# Nanobody variants against a DUF2171 domain-containing protein

The target was a DUF2171 domain-containing protein from Hyphomicrobiales.

Target sequence: MASASQIREHMDVISSDKKTVGKVDHMEGTDKIKLTKQSSPDGQHHHFIPMSWVDHVDQHVHLNKSGADVTLHWQHGRQ

Starting nanobody, numbered sequentially along the chain: QWQLVESGGGLVQAGGSLRLSCTASGFISNLLVIGWYRQTAGNEREWVAFITARGRIYYADSVEGRFTISRDNAKNTVYLQMNSLKPEDTAVYYCAAITYSDSGYGMERYWGQGTPVTVSS

Co-folded model of the target and the binder:
């Protein structure tokens, strides 16, 4: 099971169907990953994905959600 | 307030084609995605195809290779070209848009009224 301490700035985030969906900006607490603005569909917003979507971590963060599911369901926060 | 209006649904025999259109009645600010969902009786709406604000395109596995989504920004219109139609494609097709909230917090989903598609065997 992946932990928040494995998540570092600049890591690529890879969907279950092997699409790059974004890059890590930083951890928001221990339970959400904040993605860079460049990761968003318009390049101007930070999205957040929960740690529960993380399947495993190596040099990349690998998700258990497809690229489409991430794009349709990731959160937009106040930052 | 802008609205999404679908057209192009109907009855078609298996193996046939249809083209759906979805026109926004005004400028969509803060667009995240626009595309198509479909719904069969007794089931939740499922996504079919969508295009992001920057043009990245996704298809559901069940339609990839048969359906093509495209967007004409000058006409505020999104198309779904549906080829090689199967009875399983029978559903009400909904145009949908997801936008960032005007307040800067959260996201909002907008739906058209739907256009029925029936594929007979």
């Amino acid at each position: 099971m992946a932990s928040a301490s494995q998540i570092r700035e600049h890591m690529d985030v890879i969907s279950s169907d092997k699409k790059t969906v974004g890059k890590v900006d930083h951890m928001e607490g221990t339970d959400k990953i904040k993605l860079t603005k460049q990761s968003s569909p318009d390049g101007q917003h930070h999205h957040f994905i929960p740690m529960s979507w993380v399947d495993h971590v190596d040099q990349h963060v690998h998700l258990n959600k497809s690229g489409a599911d991430v794009t349709l369901h990731w959160q937009h926060g106040r930052q | 307030q802008w609205q999404l209006v679908e057209s192009g649904g109907g009855l078609v025999q298996a193996g046939g084609s249809l083209r759906l259109s979805c026109t926004a009645s005004g400028f969509i600010s803060n667009l995240l995605v626009i595309g198509w969902y479909r719904q069969t009786a007794g089931n939740e709406r499922e996504w079919v195809a969508f295009i992001t604000a920057r043009g990245r395109i996704y298809y559901a596995d069940s339609v990839e290779g048969r359906f093509t989504i495209s967007r004409d920004n000058a006409k505020n219109t999104v198309y779904l070209q549906m080829n090689s139609l199967k009875p399983e494609d029978t559903a009400v097709y909904y145009c949908a848009a997801i936008t960032y909230s005007d307040s800067g917090y959260g996201m909002e989903r907008y739906w058209g009224q739907g256009t029925p598609v029936t594929v007979s065997s």

All structures and binding effects here were computed, and would need experiments to confirm them.

## S103Y

Ser103, in the binder's CDR3 loop, had no steady contact with the target. With S103Y, predicted binding was essentially unaffected, and the starting nanobody remained the working design. The tyrosine found no lasting partner either, which probably explained the indifference.

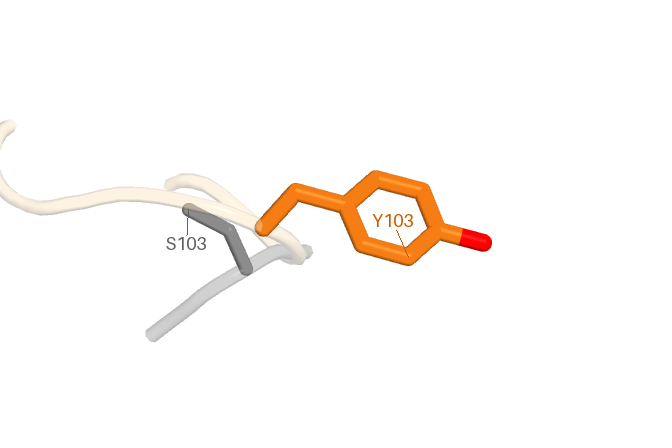
S103Y, with no target residue near enough to draw; close-ups show old side chains in gray, new ones in orange and target residues in blue. Each close-up shows one of several predicted models, with close polar atoms joined by dashes; some don't hold up in repeat predictions, and the text doesn't count them.

## A53R and Y105Q

Binder Ala53, in CDR2, lay against target Pro41 and Asp42, and Tyr105, in CDR3, against target Gly77. When A53R and Y105Q were put in, predicted affinity held; neither was kept.

Arg53 had the same neighbors but formed no salt bridge with Asp42, and Gln105 only grazed target His76. Binder Tyr100 gained contact with Asp42, while binder Arg54 lost both that contact and its backbone hydrogen bond to Pro41. These shifts may have offset one another.

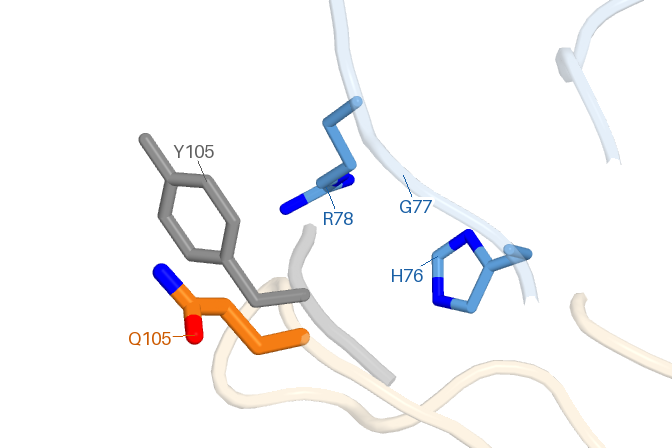
Y105Q beside target His76, Gly77 and Arg78.

## R54S and Y100I

Binder Arg54 touched target Pro41 and Asp42. Binder Tyr100 sat among target His45, His47 and His76, hydrogen-bonded to His47. Under R54S and Y100I, computed affinity held steady, and the working design stood.

Ser54 kept the backbone bond to Pro41, which needs no particular side chain. Ile100 lost His47 but still met the other histidines. New contacts from binder Ile98 to target Leu72 and binder Met107 to target Trp74 may have compensated.

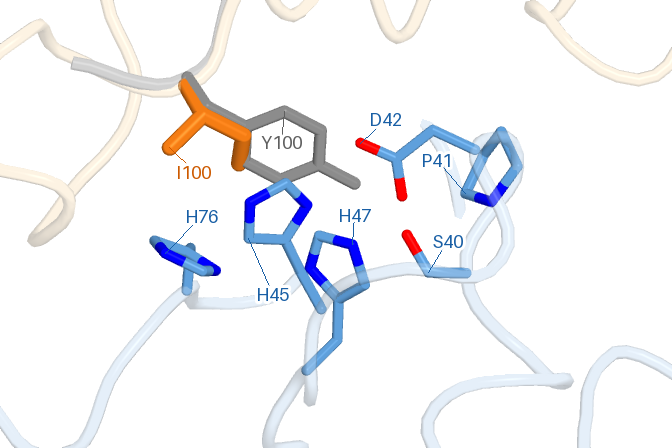
Y100I near target His45, His47 and His76.

## Y58S and Y100E

Binder Tyr58, in CDR2, covered target Lys19, Gly67 and Ala68, while Tyr100 occupied the target's histidine cluster. When Y58S and Y100E were modeled, the complex was strongly destabilized, and the variant was dropped.

No reliable pose emerged. Serine plausibly left the ring's patch uncovered, and glutamate may have been repelled by target Asp42, but their effects could not be separated.

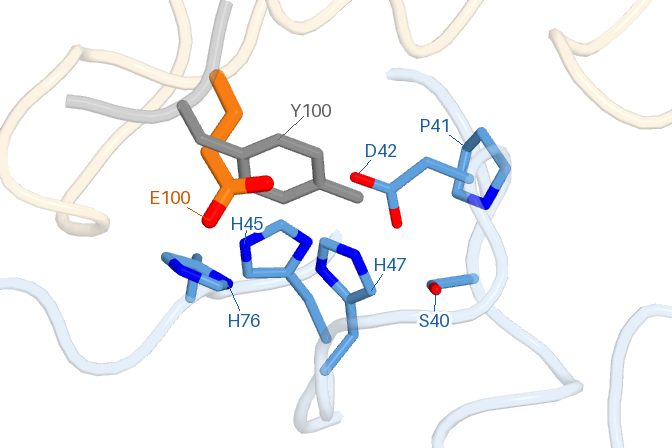
Y100E with target Asp42, His45, His47 and His76.

## G106T

Gly106, in the binder's CDR3, hydrogen-bonded through its backbone to target His76. G106T left predicted target engagement comparable to the working design's and was not adopted. Thr106 kept that bond, and binder Gly104 added a backbone bond to His76, but the threonine side chain apparently found nothing useful to hold.

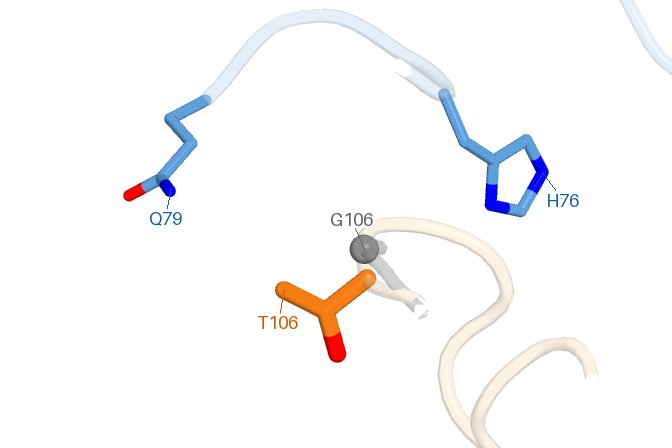
G106T beside target His76 and Gln79.

## L32I

Binder Leu32, in CDR1, rested on target Pro41. L32I was a predicted loss for binding, so leucine stayed.

Ile32 still reached Pro41, but binder Tyr100 lost contact with target His76, and binder Arg109 lost its hydrogen bond to the backbone of target Leu72. Isoleucine branches closer to the backbone than leucine, and that shape may have disturbed the seating of CDR3.

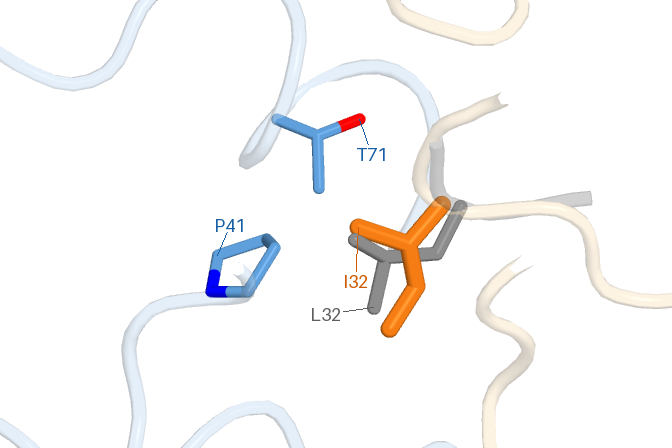
L32I near target Pro41 and Thr71, with the old binder laid onto the new pose.

## Y100H and Y105F

Binder Tyr100 contacted the target's histidines, and Tyr105 lay on target Gly77. With Y100H and Y105F, predicted binding was about the same, and neither was carried forward.

His100 met target His45 and His76, hydrogen-bonding to the latter instead of His47, while Phe105 just brushed target Arg78. The replacement bond, with gains such as a hydrogen bond from binder Tyr58 to target Thr71, may have balanced the losses.

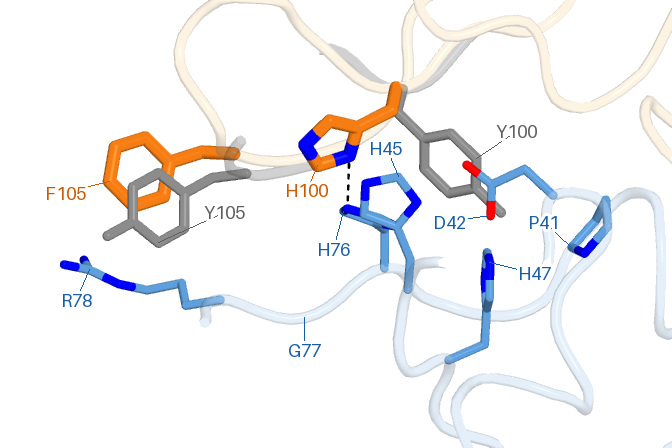
Y100H and Y105F with target His45, His47, His76, Gly77 and Arg78.

## Y58R and Y105F

Binder Tyr58 lay across target Lys19, Gly67 and Ala68, and binder Tyr105 touched target Gly77. When Y58R and Y105F went in, predicted affinity fell sharply, and both were discarded.

The pose was too uncertain to read. Since Y105F had been tolerated in the previous pairing, suspicion fell on Arg58, which would replace a flat ring with a flexible positive group near Lys19.

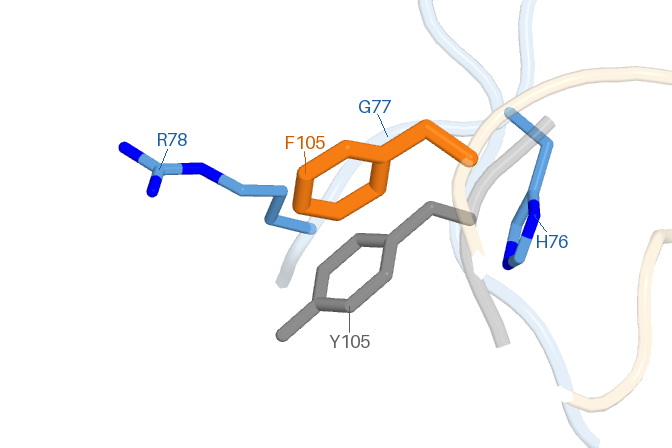
Y105F near target His76, Gly77 and Arg78, with the variant laid onto the earlier design's pose.

## V33M

Binder Val33, in CDR1, made only glancing contact with target Thr71 and Leu72. Under V33M, computed affinity went down, and valine was retained. There was no dependable pose to explain this, though the longer methionine may have crowded the target helix.

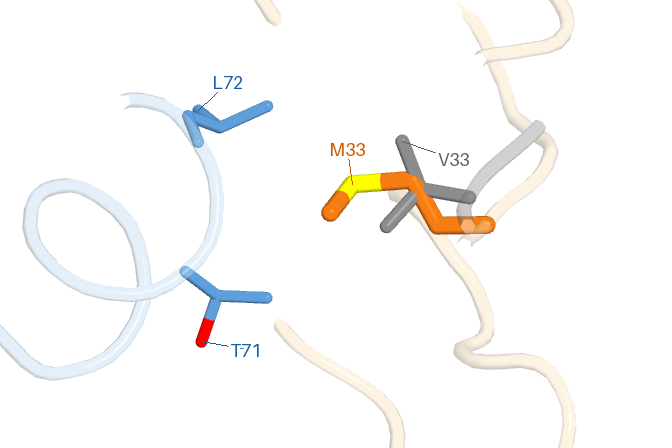
V33M beside target Thr71 and Leu72.

## Y58F and M107T

Binder Tyr58 covered target Lys19, Gly67 and Ala68, whereas Met107, in CDR3, only skimmed target His47, Trp74 and His76. When Y58F and M107T were modeled, the complex was stabilized, and both entered the working design.

Phe58 kept the ring's contacts and also reached target Thr71. Thr107 had no steady partner, and binder Tyr100 gained contact with target Asp42. Shedding the hydroxyl may have suited a largely nonpolar patch, or removing methionine may have let CDR3 settle; neither change was tested alone.

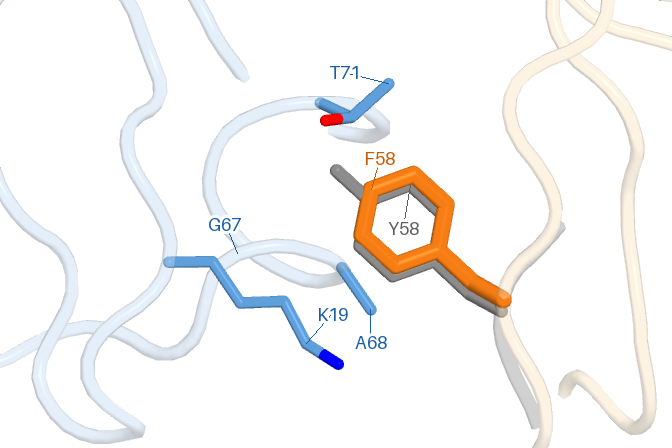
Y58F against target Lys19, Gly67, Ala68 and Thr71.

## R54N and S103Y

Binder Arg54 now touched target Asp42 and hydrogen-bonded to the target backbone at Gln38, Ser40 and Pro41. Binder Ser103 still had no steady partner. R54N with S103Y improved predicted target engagement, and both were carried forward.

Asn54 lay against Pro41 and kept the backbone bond to it, while binder Ala53 shifted from Asp42 to Pro41. Tyr103 made no lasting contact. The earlier neutrality of S103Y suggested a better CDR2 fit around the proline as the cause, although that test used a different background.

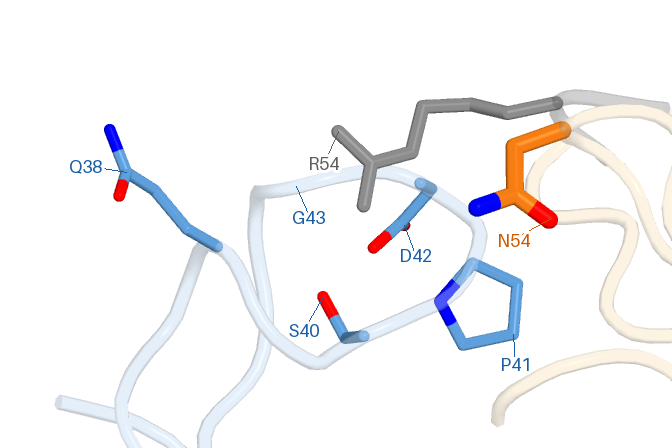
R54N with target Gln38, Ser40, Pro41 and Asp42.

## G106D

Binder Gly106 held target His76 through a backbone hydrogen bond. G106D was a large predicted gain for binding and joined the working design.

Asp106 hydrogen-bonded to target Gln75 instead, and His76 was taken up by the backbones of binder Ser101 and Tyr105. A carboxylate is a good acceptor for a glutamine amide. This link, which threonine had not made, probably helped align CDR3 along the target's C-terminal segment.

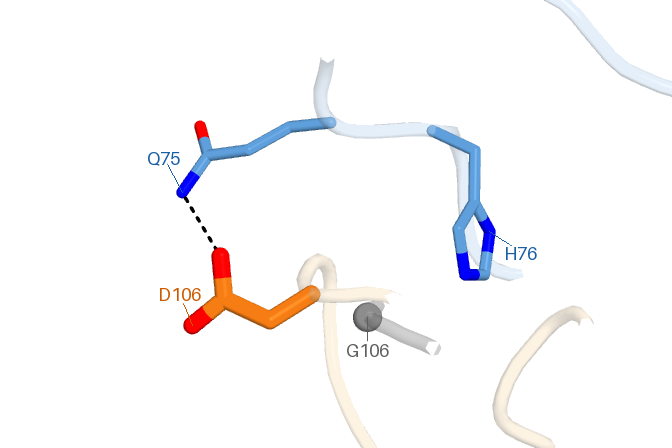
G106D beside target Gln75 and His76.

## Y100P and Y103E

Binder Tyr100 contacted target Asp42 and the histidine cluster, and the backbone of binder Tyr103 now bonded to target Arg78. With Y100P and Y103E, predicted binding suffered badly, and the working design stood.

Pro100 retained only target His76, Glu103 had no steady contact, and binder Ser101 lost its bond to His76. Proline's short, rigid ring may have both vacated the cluster and distorted the loop, though Glu103 could have contributed.

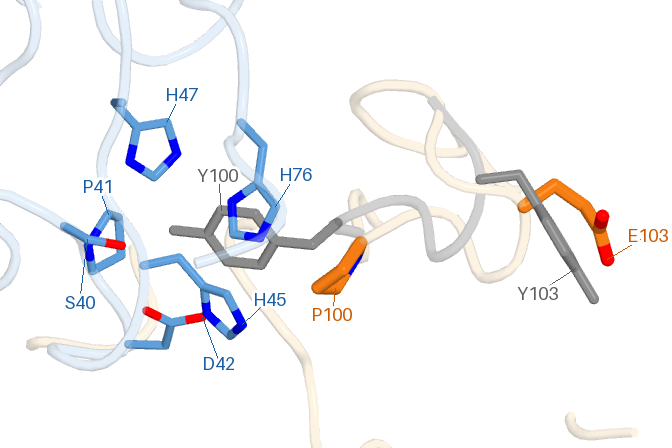
Y100P and Y103E with target Asp42, His45, His47 and His76.

## L32Y

Binder Leu32 sat against target Pro41 and His47. When L32Y was put in, predicted affinity fell steeply, and the change was rejected.

Tyr32 kept those neighbors and added hydrogen bonds to target Trp74 and the backbone of target Thr71. However, CDR3 rearranged: binder Ser101 lost target His76, and Tyr105 lost its backbone-to-backbone pairing with it, although other bonds to His76 formed. As with isoleucine, the cost seemed to lie in disturbing CDR3, despite the richer local contacts.

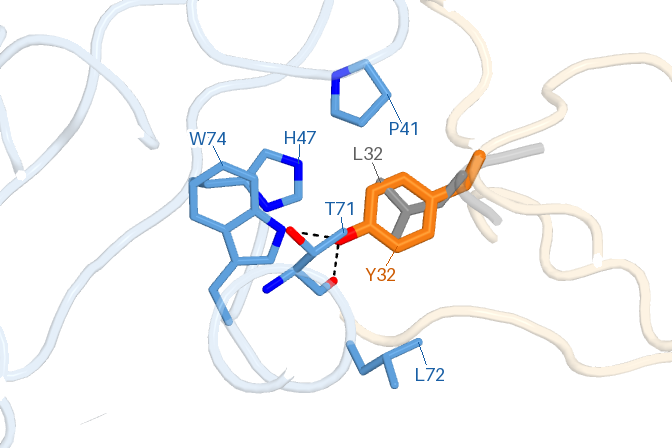
L32Y among target Pro41, His47, Thr71 and Trp74.

## L32F and Y100E

Binder Leu32 touched target Pro41 and His47, and binder Tyr100 hydrogen-bonded to that histidine. Under L32F and Y100E, computed affinity went far down; neither was kept.

Phe32 traded His47 for target Thr71, Trp74 and His76. Glu100 hydrogen-bonded to His47 and His76 but brought its negative charge close to target Asp42. Binder Ser101 and Tyr105 lost their backbone bonds to His76. Added bulk and charge repulsion were both plausible causes.

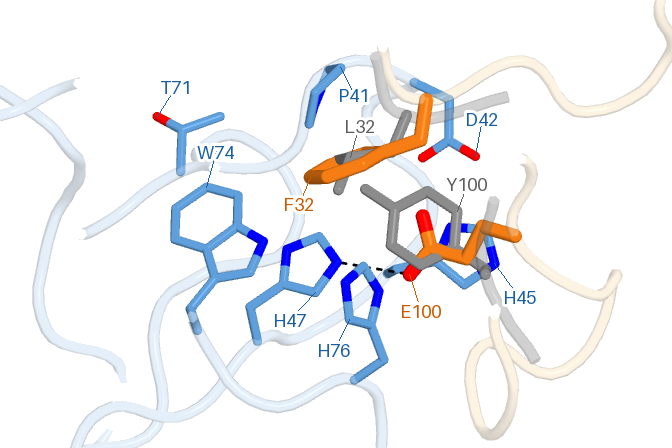
Y100E and L32F with target Pro41, Asp42, His47, Trp74 and His76.

## Y100F and R109W

In the binder's CDR3, Tyr100 hydrogen-bonded to target His47, and Arg109 to the backbone of target Leu72. When Y100F and R109W were modeled, the complex was greatly destabilized, and the variant was set aside.

Phe100, lacking the hydroxyl, lost His47 but kept its other neighbors, and Trp109 scarcely reached Leu72. The bonds from binder Ser101 and Tyr105 to target His76, and from binder Asp106 to target Gln75, also vanished. Either replaced residue may have been bracing the loop.

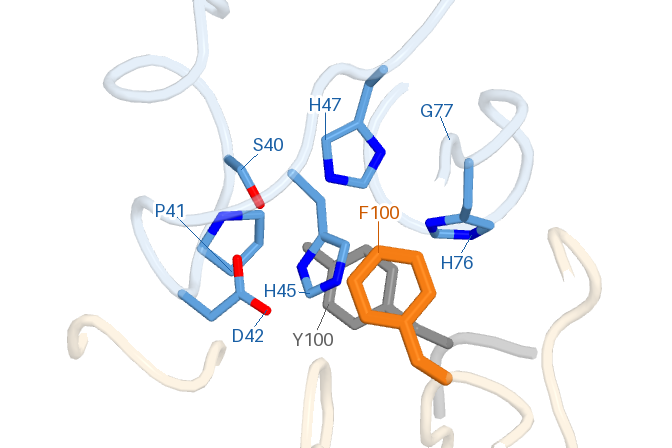
Y100F near target Asp42, His45, His47 and His76.

## F58Y and Y100R

Binder Phe58 covered target Lys19, Gly67 and Ala68, and binder Tyr100 lay against target Asp42 and the histidines. F58Y with Y100R greatly reduced predicted target engagement, and the pair was not adopted.

Tyr58 covered the same patch. Arg100 formed a salt bridge with Asp42 and hydrogen-bonded to the histidines, yet binder Ser101, Tyr105 and Asp106 lost their bonds to the target's Gln75–His76 stretch. The new bonds apparently could not repay that loss, and the restored hydroxyl on Tyr58 may have added a cost.

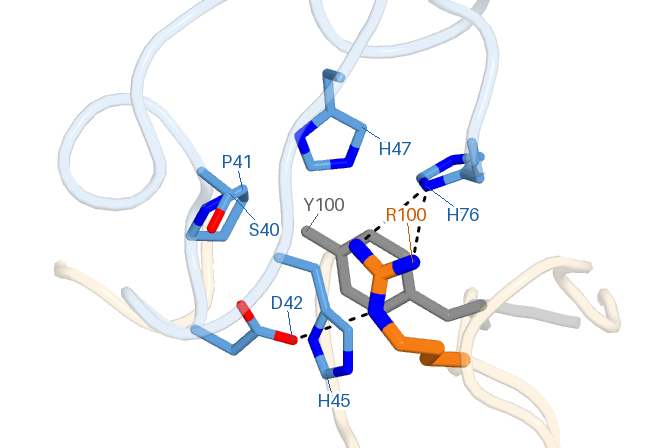
Y100R with target Asp42, His45, His47 and His76.

## F58Y and Y100L

Binder Phe58 again started on the patch around target Ala68, and Tyr100 in the target's histidine cluster. F58Y with Y100L was a large predicted loss for binding and was dropped.

No trustworthy pose was available to explain it. Leucine's side chain could not hydrogen-bond to target His47, but isoleucine had been tolerated in an earlier pairing, so the altered background or F58Y may have mattered too.

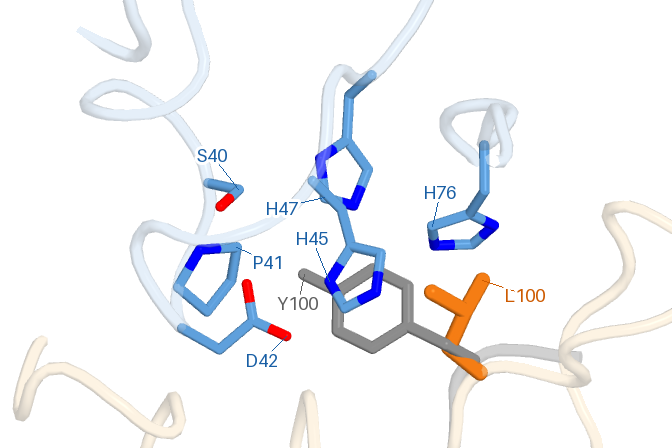
Y100L near target Asp42, His45, His47 and His76.

## R56H and S101Q

Binder Arg56, in CDR2, hydrogen-bonded to the backbone of target Thr20, and the backbone of binder Ser101 bonded to target His76. With R56H and S101Q, predicted binding suffered heavily, and the working design was unchanged.

His56 had no steady contact, perhaps because it lacked arginine's reach. Gln101 only brushed His76, and binder Tyr105 gained a bond there but left target Arg78. Either change could have driven the decline.

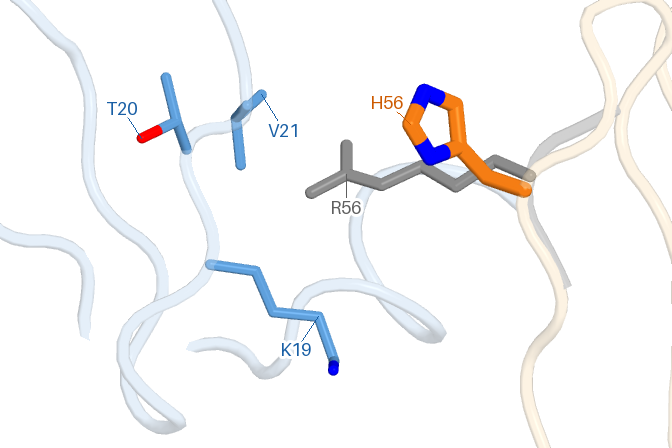
R56H beside target Lys19, Thr20 and Val21.

## The resulting design

The best design overall carried R54N, Y58F, S103Y, G106D and M107T. It was predicted to bind far better than the starting nanobody, and its interface was modeled with confidence.

Final sequence: QWQLVESGGGLVQAGGSLRLSCTASGFISNLLVIGWYRQTAGNEREWVAFITANGRIFYADSVEGRFTISRDNAKNTVYLQMNSLKPEDTAVYYCAAITYSDYGYDTERYWGQGTPVTVSS

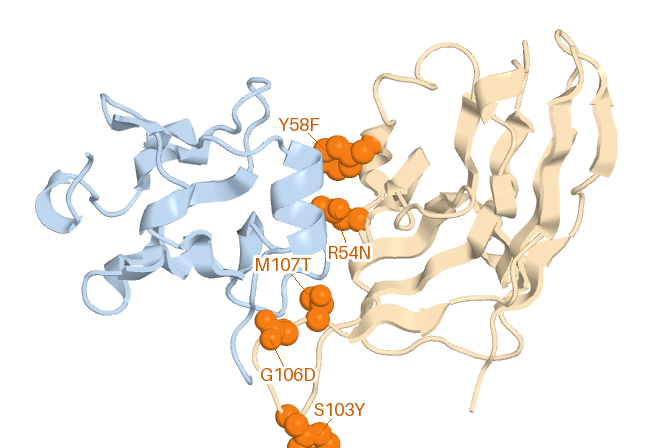
The whole final complex, with the target pale blue, the binder pale orange and side chains that differ from the start as orange spheres.

## What this target wants from a binder

The predictions favored a CDR3 laid along the target's C-terminal segment. Binder Asp106, the only change to improve predicted binding alone, bonded to target Gln75, while the backbones of binder Ser101 and Tyr105 held target His76. Binder Tyr100 offered the target's histidines a ring and a hydrogen bond. Isoleucine and histidine were tolerated there early, but every replacement after G106D fared far worse, always alongside another change.

On the target helix around Ala68 and Leu72, the models placed aromatic binder residues: Trp47 and Phe50, which were never varied, and Phe58. Against target Pro41 they favored binder Leu32, with compact Ala53 and Asn54 alongside. Binder Arg56 and Arg109 supplied long hydrogen-bond donors to the target backbone.

The predictions argued against reshaping or enlarging binder Leu32 and against lengthening Val33. Less directly, paired changes argued against a small or charged residue at binder position 58, an acid or proline at 100, and replacing Arg56, Ser101 or Arg109. Extra local contacts were not favored when they came at the expense of CDR3's existing hydrogen bonds.